Q: How can a small helical protein grip a site where exposed leucine, isoleucine and tyrosine side chains lie among glycines and charged groups?

A: It has to cover greasy surface without crowding it or stranding a charge. Here the site belongs to a bacterial nitroreductase domain-containing protein, and the binder is an 88-residue minibinder. Every structure and every effect on binding is computed, not measured.

Q: The target's sequence is: MATGDLPADFLHDPGEQLNNLYLVVNNVEGISPGAYFYDRQTGSLQLLKAGNFRGNAGYLGLEQELPADASVDVFFLADLHDILERFGNRGYRAVQLEAGILGGRLYLSAYAQRLGATGLTFYDDDVVRFFSPHAKGKSAIFLVALGKSALQK

The binder starts as: SDYYERLVKFKREATKEAKEVAKKEDSEDKEELLELLDELERIVEAGDGKAYIKWNQKMFEFVKKKGDFGVKQFQLYMDKLFDKMENN

The two are predicted to dock like this:
């Protein structure tokens, strides 16, 4: 993400906001590199850790170069324990359906900005540890790497 | 009705509307789009969120391959879905 406008349309959806967004920002104009929590209710970023986390992002995405080379890595996490208590077994499906909606918005935003977007697999528990203590107790659901590197085949 | 059932309902309705639009398109890519939307319809009827995430990736590959036609169709589906969610 090389723009400052991504969050506005992406994050004012009318859902239950079961997915929480955590970012590794590597190369975004106006945002210092680091690990962030994105507060969907306020549209603001909370810095969790300052620094260059390209290596960590690569590792978390199953040791791939794409997340390390991305402008932003967007991790979707959810408190599945709480969600399953509130909604039963269908809670997990609801989380994934919501993640897909958010992912679709993200893909369209990337295309509009001439950026690539690629969904990836990841090391579940390591993702949670990386964003902890803020992410303590959550489960990793989805990962999207964004940037010009994600345009490649 | 609960959140899961509302998500399935809105996705089902948005998918049906997107298929009706796709059927009227005058494009060589119409049949591939309809196949994607047929797959989506089955995924939504099953309530299979994991399959939906994978479908999104397939649809985005269609967008990258088909340019303006692809992006217009994906945006149309997403707009219809969001409209239903906001009005309920």
């Amino acid at each position: 993400m090389a723009t400052g406008d991504l969050p506005a349309d992406f994050l004012h959806d009318p859902g239950e906001q079961l997915n929480n967004l955590y970012l590794v920002v590597n190369n975004v104009e106006g945002i210092s590199p680091g690990a962030y929590f994105y507060d969907r209710q306020t549209g603001s970023l909370q810095l969790l850790k300052a620094g260059n986390f390209r290596g960590n992002a690569g590792y978390l995405g199953l040791e791939q170069e794409l997340p390390a080379d991305a402008s932003v890595d967007v991790f979707f996490l959810a408190d599945l324990h709480d969600i399953l208590e509130r909604f039963g077994n269908r809670g997990y499906r609801a989380v994934q359906l919501e993640a897909g909606i958010l992912g679709g918005r993200l893909y369209l935003s990337a295309y509009a900005q001439r950026l690539g977007a690629t969904g990836l697999t990841f090391y579940d528990d390591d993702v949670v540890r990386f964003f902890s203590p803020h992410a303590k107790g959550k489960s990793a659901i989805f990962l999207v790497a964004l940037g010009k590197s994600a345009l490649q085949k | 009705s609960d959140y899961y059932e509302r998500l399935v309902k809105f996705k089902r309705e948005a998918t049906k509307e997107a298929k009706e639009v796709a059927k009227k398109e005058d494009s060589e890519d119409k049949e591939e789009l309809l196949e994607l939307l047929d797959e989506l319809e089955r995924i939504v009827e099953a309530g299979d969120g994991k399959a939906y995430i994978k479908w999104n990736q397939k649809m985005f590959e269609f967008v990258k391959k088909k340019g303006d036609f692809g992006v217009k169709q994906f945006q149309l589906y997403m707009d219809k879905l969001f409209d239903k969610m906001e009005n309920n």

Each design changes the best binder so far, called the template. What does Y52W do?

A: Y52, in the binder's third helix, rests against target L97, G100 and I101. With tryptophan, the design scores far below the template and has no reliable placement. The larger ring probably does not fit so close to the target helix.

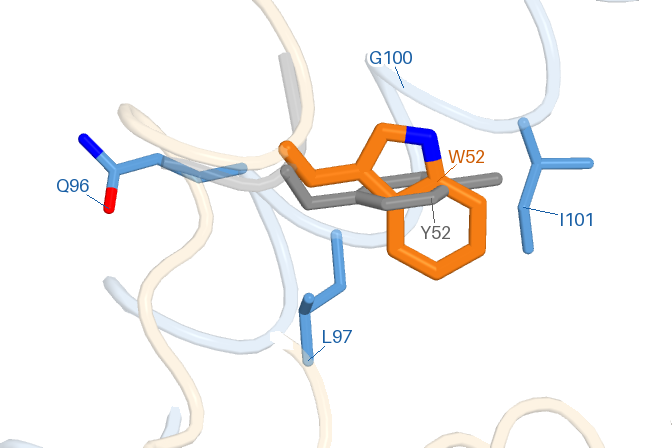
Y52W beside target Q96, L97, G100 and I101, with the old side chain gray, the new one orange and target residues blue. Throughout, dashed lines are the polar contacts of just the one model drawn; the discussion ignores those that don't recur across predictions.

Q: What about V71W, in the fourth helix?

A: V71 touches target Y111. The modelled interaction gets much weaker, and the binder's position becomes uncertain. There may be too little room for an indole in place of a compact valine.

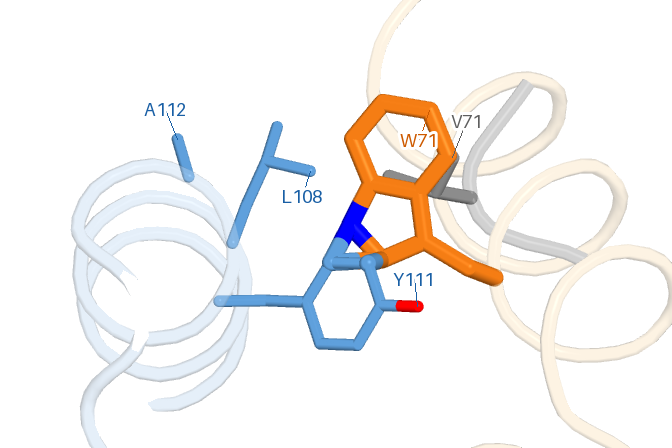
V71W near target L108, Y111 and A112.

Q: How does Y4H/F82Y compare?

A: Y4, in the first helix, lies against target R90, R93, A94 and L97, while F82, in the fourth, meets I101 and R105. The design scores about level with the template and is not kept. H4 loses target L97 and Y82 adds P14, so both replacements may be mild, or their effects may cancel.

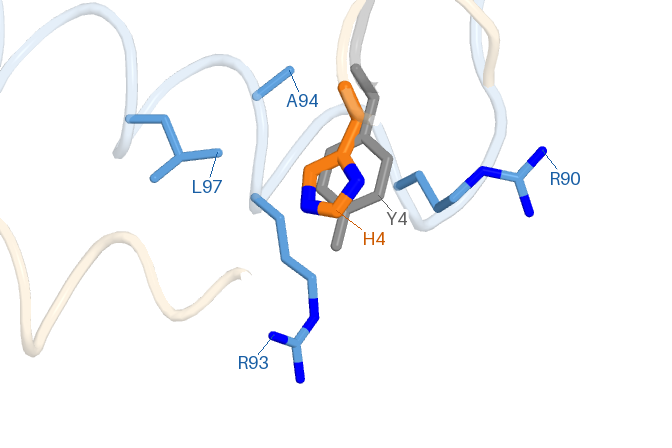
Y4H alongside target R90, R93, A94 and L97.

Q: What happens with F74Q?

A: F74, in the fourth helix, covers target G104, Y107 and L108. Glutamine is predicted to diminish binding greatly, leaving no trustworthy arrangement. Glycine has no side chain and leaves a hollow that a ring can fill, which a flexible, polar amide probably does poorly.

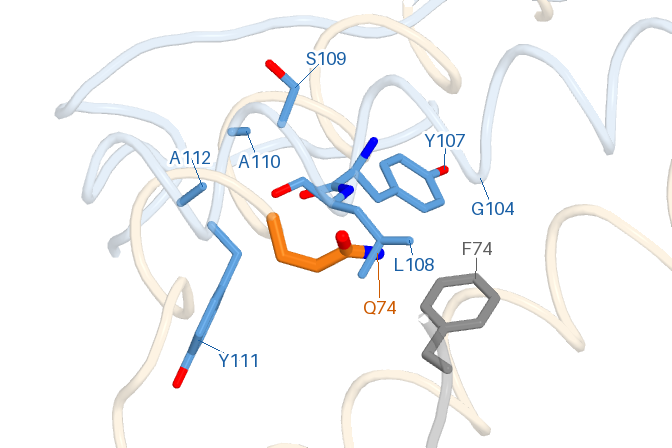
F74Q laid onto the earlier design's pose, near target G104, Y107, L108 and Y111.

Q: And Q75N, next door?

A: Q75 leans on target L108. The design scores far below the template, with no dependable docking. Asparagine is shorter and less suited to helices, but that contact hardly explains so large a drop.

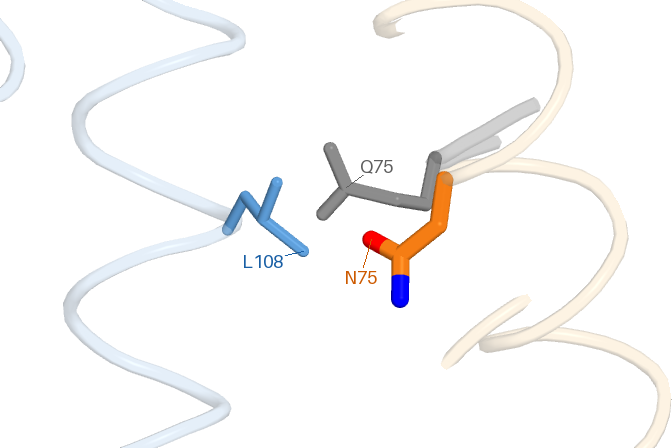
Q75N next to target L108.

Q: What does Y4F/V8F do to the first helix?

A: Y4 spans target R90, R93, A94 and L97, and V8 only grazes L97. The modelled interaction becomes far weaker, and the complex cannot be placed with confidence. Losing the hydroxyl at binder position 4 or adding bulk at 8 could be responsible; the pair does not separate them.

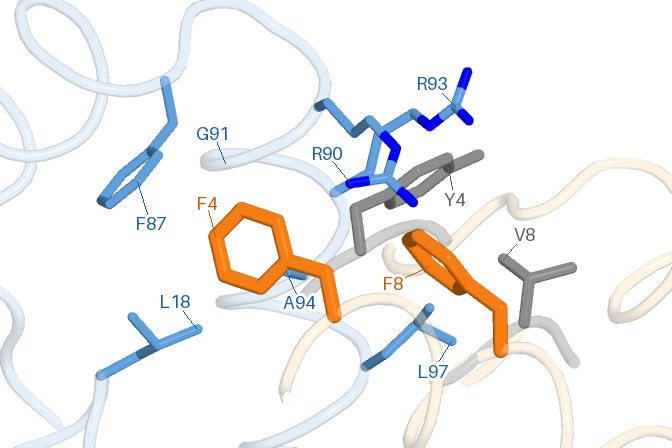
Y4F/V8F with target R90, R93, A94 and L97 among the surrounding residues.

Q: How does E86Y fare?

A: E86, near the binder's C-terminus, touches target P14. Tyrosine is predicted to diminish binding. It reaches both D13 and P14, but binder Y3 loses target G15 and binder F82 loses I101. The new ring may gain its contact by unsettling others.

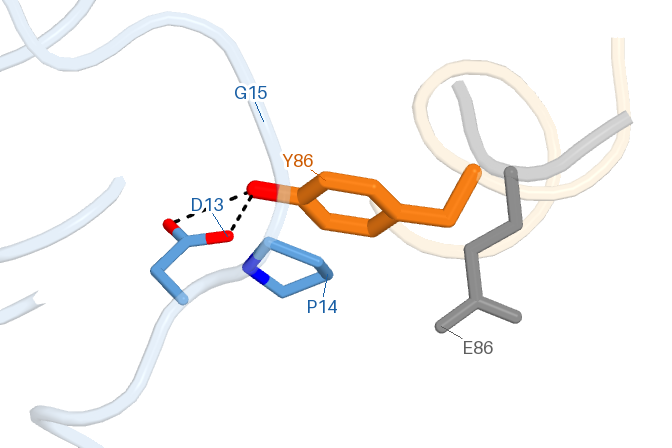
E86Y beside target D13, P14 and G15.

Q: What about Y3E?

A: Y3 nestles against target G15, E16 and L18, with hydrogen bonds to the E16 backbone and to E98. The replacement scores far below the template, and no clear binding mode emerges. It removes the ring and brings a negative charge toward target glutamates, both plausible costs.

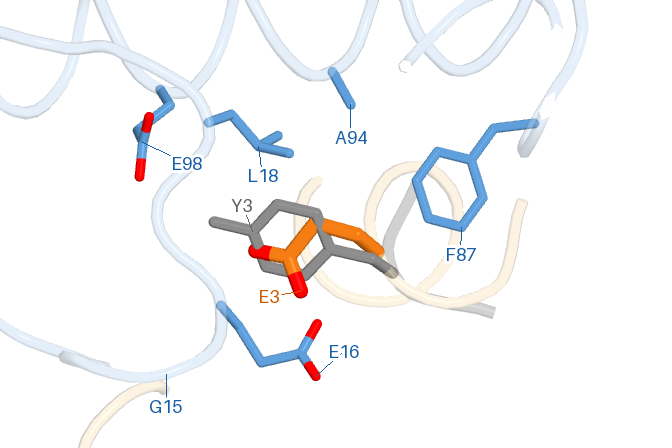
Y3E near target G15, E16, L18 and E98.

Q: Returning to position 52, what does Y52E do?

A: The template still has tyrosine against target L97, G100 and I101. With glutamate, the modelled interaction is much weaker and its geometry uncertain. Burying a carboxylate there is probably costly. Taken with Y52W, this suggests a need for a largely nonpolar side chain of about tyrosine's size.

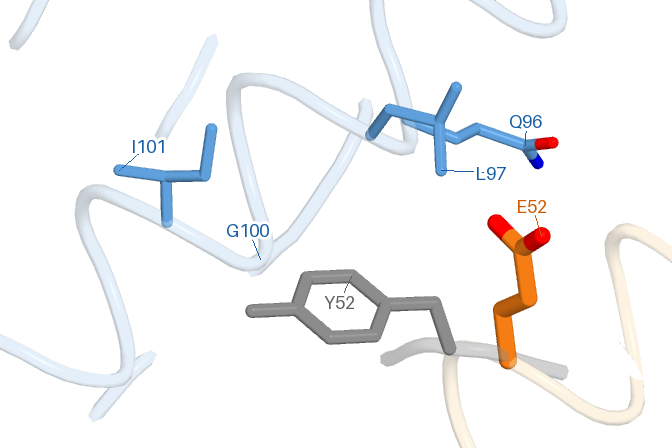
Y52E laid onto the earlier design's pose, by target Q96, L97, G100 and I101.

Q: And N56E, a turn along that helix?

A: N56 hydrogen-bonds to the backbone of target G100. A large loss of binding is predicted, with no settled placement. Glutamate is longer and charged, and likely fits badly so near the target's backbone.

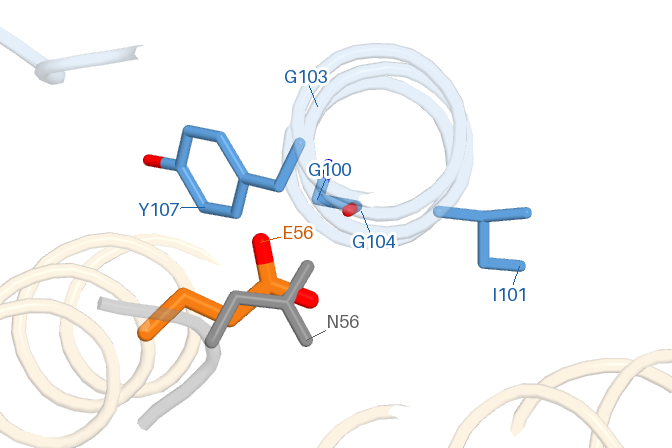
N56E facing target G100, G103, G104 and Y107.

Q: What follows from F60V?

A: F60, also in the third helix, contacts target Y107, Y111 and A117. Valine scores far below the template and leaves the docking unresolved. It is still hydrophobic, but probably too short to bridge the target's tyrosines.

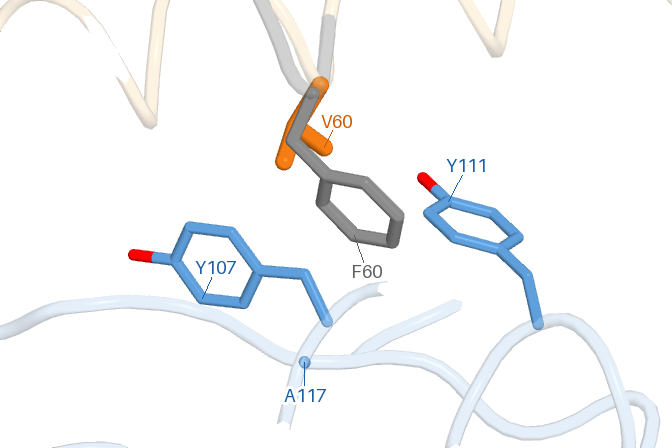
F60V among target Y107, Y111 and A117.

Q: How does N56P compare?

A: It replaces the asparagine that bonds to the target's G100 backbone. The modelled interaction gets stronger, and this design becomes the template. P56 sits against target G100 and Y107. Binder I53 gains A99, while binder Y52 loses G100 and I101. Proline often strains a helix, but its compact, uncharged ring may suit a tight spot where glutamate does not.

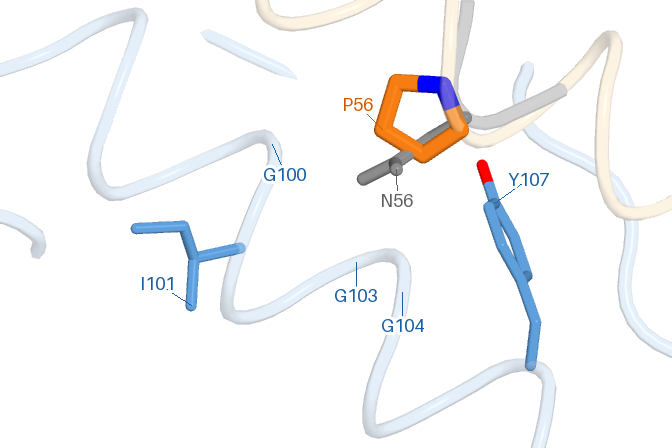
N56P opposite target G100, G103, G104 and Y107.

Q: What does Y3F/V71T do?

A: Y3 has its ring on the target's G15, E16 and L18 and its hydrogen bonds to E16 and E98; V71 meets target Y111. Together the replacements are predicted to diminish binding sharply, and the placement is unreliable. One removes a hydrogen-bonding hydroxyl and the other adds a hydroxyl to a greasy contact. Either could account for the loss.

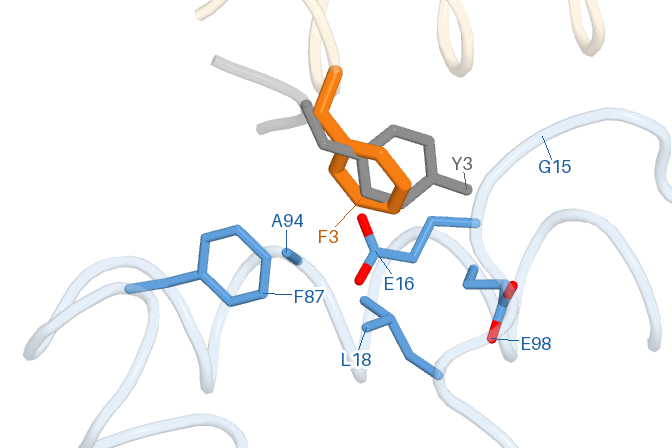
Y3F near target G15, E16, L18 and E98.

Q: What about the charge reversal K64E?

A: K64, in the third helix, just brushes target A117. The design scores below the template. E64 has no lasting contact with the target, although binder Y3 settles against E98 and binder Q57 gains a hydrogen bond to Y107. These contacts do not explain the decline.

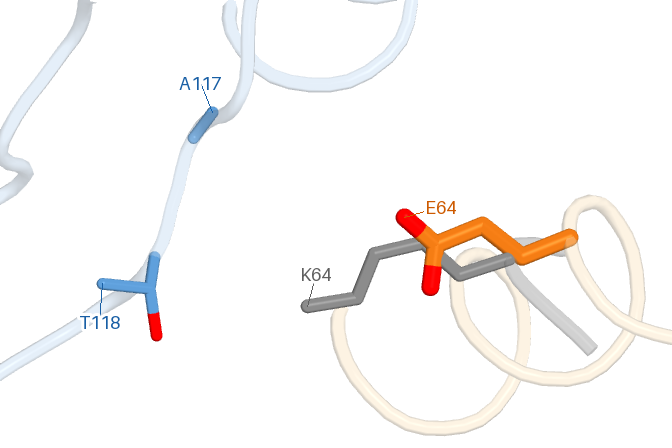
K64E near target A117 and T118.

Q: And K11M, in the first helix?

A: K11 lies against target L97 and I101. Methionine is predicted to boost binding and joins N56P in the template. M11 touches only L97, but binder Y52 regains G100 and I101, and binder K50 forms a backbone hydrogen bond to Q96. Binder G47 loses its bond to R93, and binder I53 loses Q96. The likely benefit is keeping a long side chain while removing a charge from a hydrophobic patch.

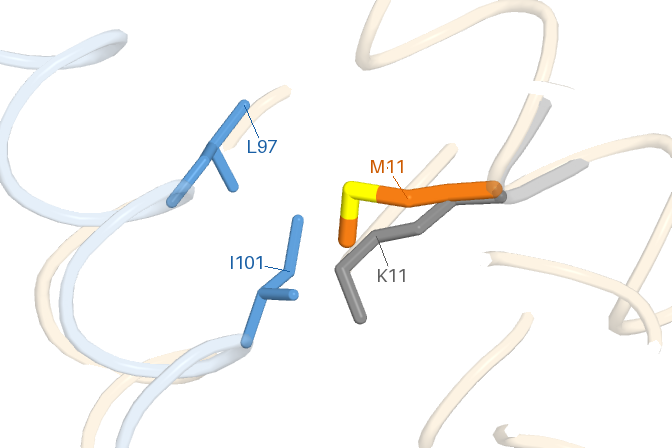
K11M beside target L97 and I101.

Q: What happens with I53L/K64E?

A: In this template, I53 contacts target A99 and F142, and K64 hydrogen-bonds to the backbone of target K153. The pair scores above the template, so both replacements are carried forward. L53 keeps A99 and F142 and adds Q96, while E64 again has no persistent partner. Leucine's different branching may fit better, and it favors helices. Still, I53L never appears alone, and the earlier K64E design lacks M11, so the credit cannot be assigned.

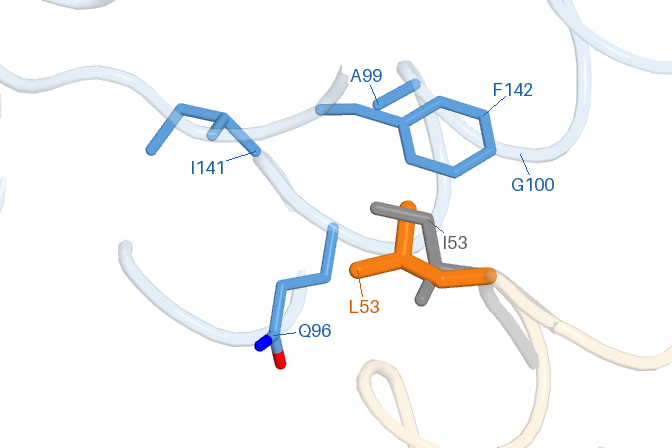
I53L near target Q96, A99, G100 and F142.

Q: How does Y3R/P56L fare?

A: Y3 contacts target G15, E16, L18 and E98, hydrogen bonds included, and P56 contacts G100 and Y107. The modelled interaction gets far weaker. R3 forms a salt bridge with E16 but gives up the rest. L56 meets G100, G103 and F142, leaving Y107. Binder Q57 loses Y107 and T118 and binder F60 loses Y111, though binder V63 gains Y107 and Q75 gains L108. A salt bridge may be a poor trade for the tyrosine, or leucine may displace the third helix, or both.

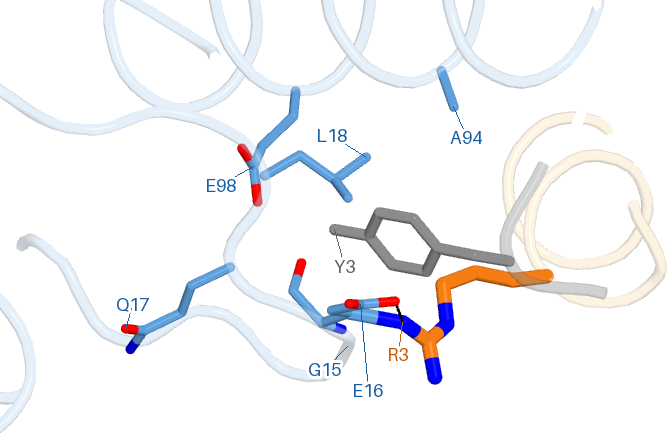
Y3R by target G15, E16, L18 and E98.

Q: What does M85L do?

A: M85, at the end of the fourth helix, touches target P14 and I101. Predicted binding is essentially unchanged, and the template keeps methionine. L85 makes only a glancing contact with I101, suggesting that this position has some latitude.

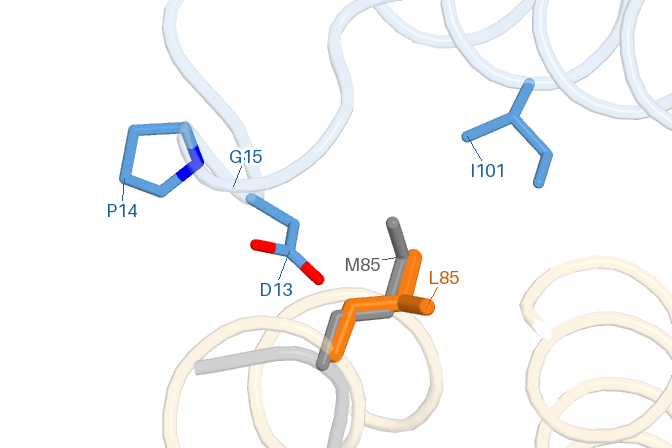
M85L near target D13, P14, G15 and I101.

Q: Which design is best overall?

A: The one carrying K11M/I53L/N56P/K64E, which scores far above the start and has a confidently predicted interface.

Its sequence is: SDYYERLVKFMREATKEAKEVAKKEDSEDKEELLELLDELERIVEAGDGKAYLKWPQKMFEFVEKKGDFGVKQFQLYMDKLFDKMENN

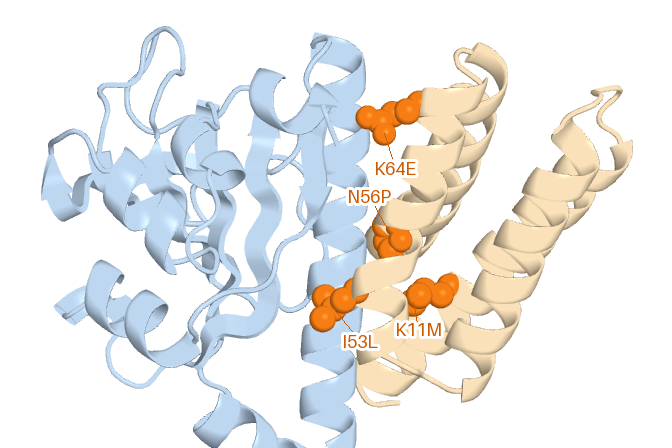
The final complex, with the target pale blue, the binder pale orange and side chains that differ from the start shown as orange spheres.

Q: What does this target want from a binder?

A: The predictions favor a fitted hydrophobic cover over the target helix from L97 to Y111. On the binder, that means tyrosine at 52 against target L97, G100 and I101, phenylalanine at 60 between Y107 and Y111, phenylalanine at 74 by L108, and compact valine at 71. They also favor uncharged methionine at binder position 11 and proline at 56. Leucine at 53 is supported only in company with E64.

At the polar edge, the predictions favor binder Y3, which combines ring contact with hydrogen bonds to target E16 and E98. Binder Y4 and E5 engage target R90, R6 pairs with E16, and Q57 bonds to T118 and G119, though the last three binder residues are never varied. Q75 is worth keeping for reasons that remain unclear.

The predictions disfavor glutamate at binder positions 3, 52 and 56, tryptophan at 52 and 71, tyrosine at 86, and smaller substitutes for the phenylalanines at 60 and 74.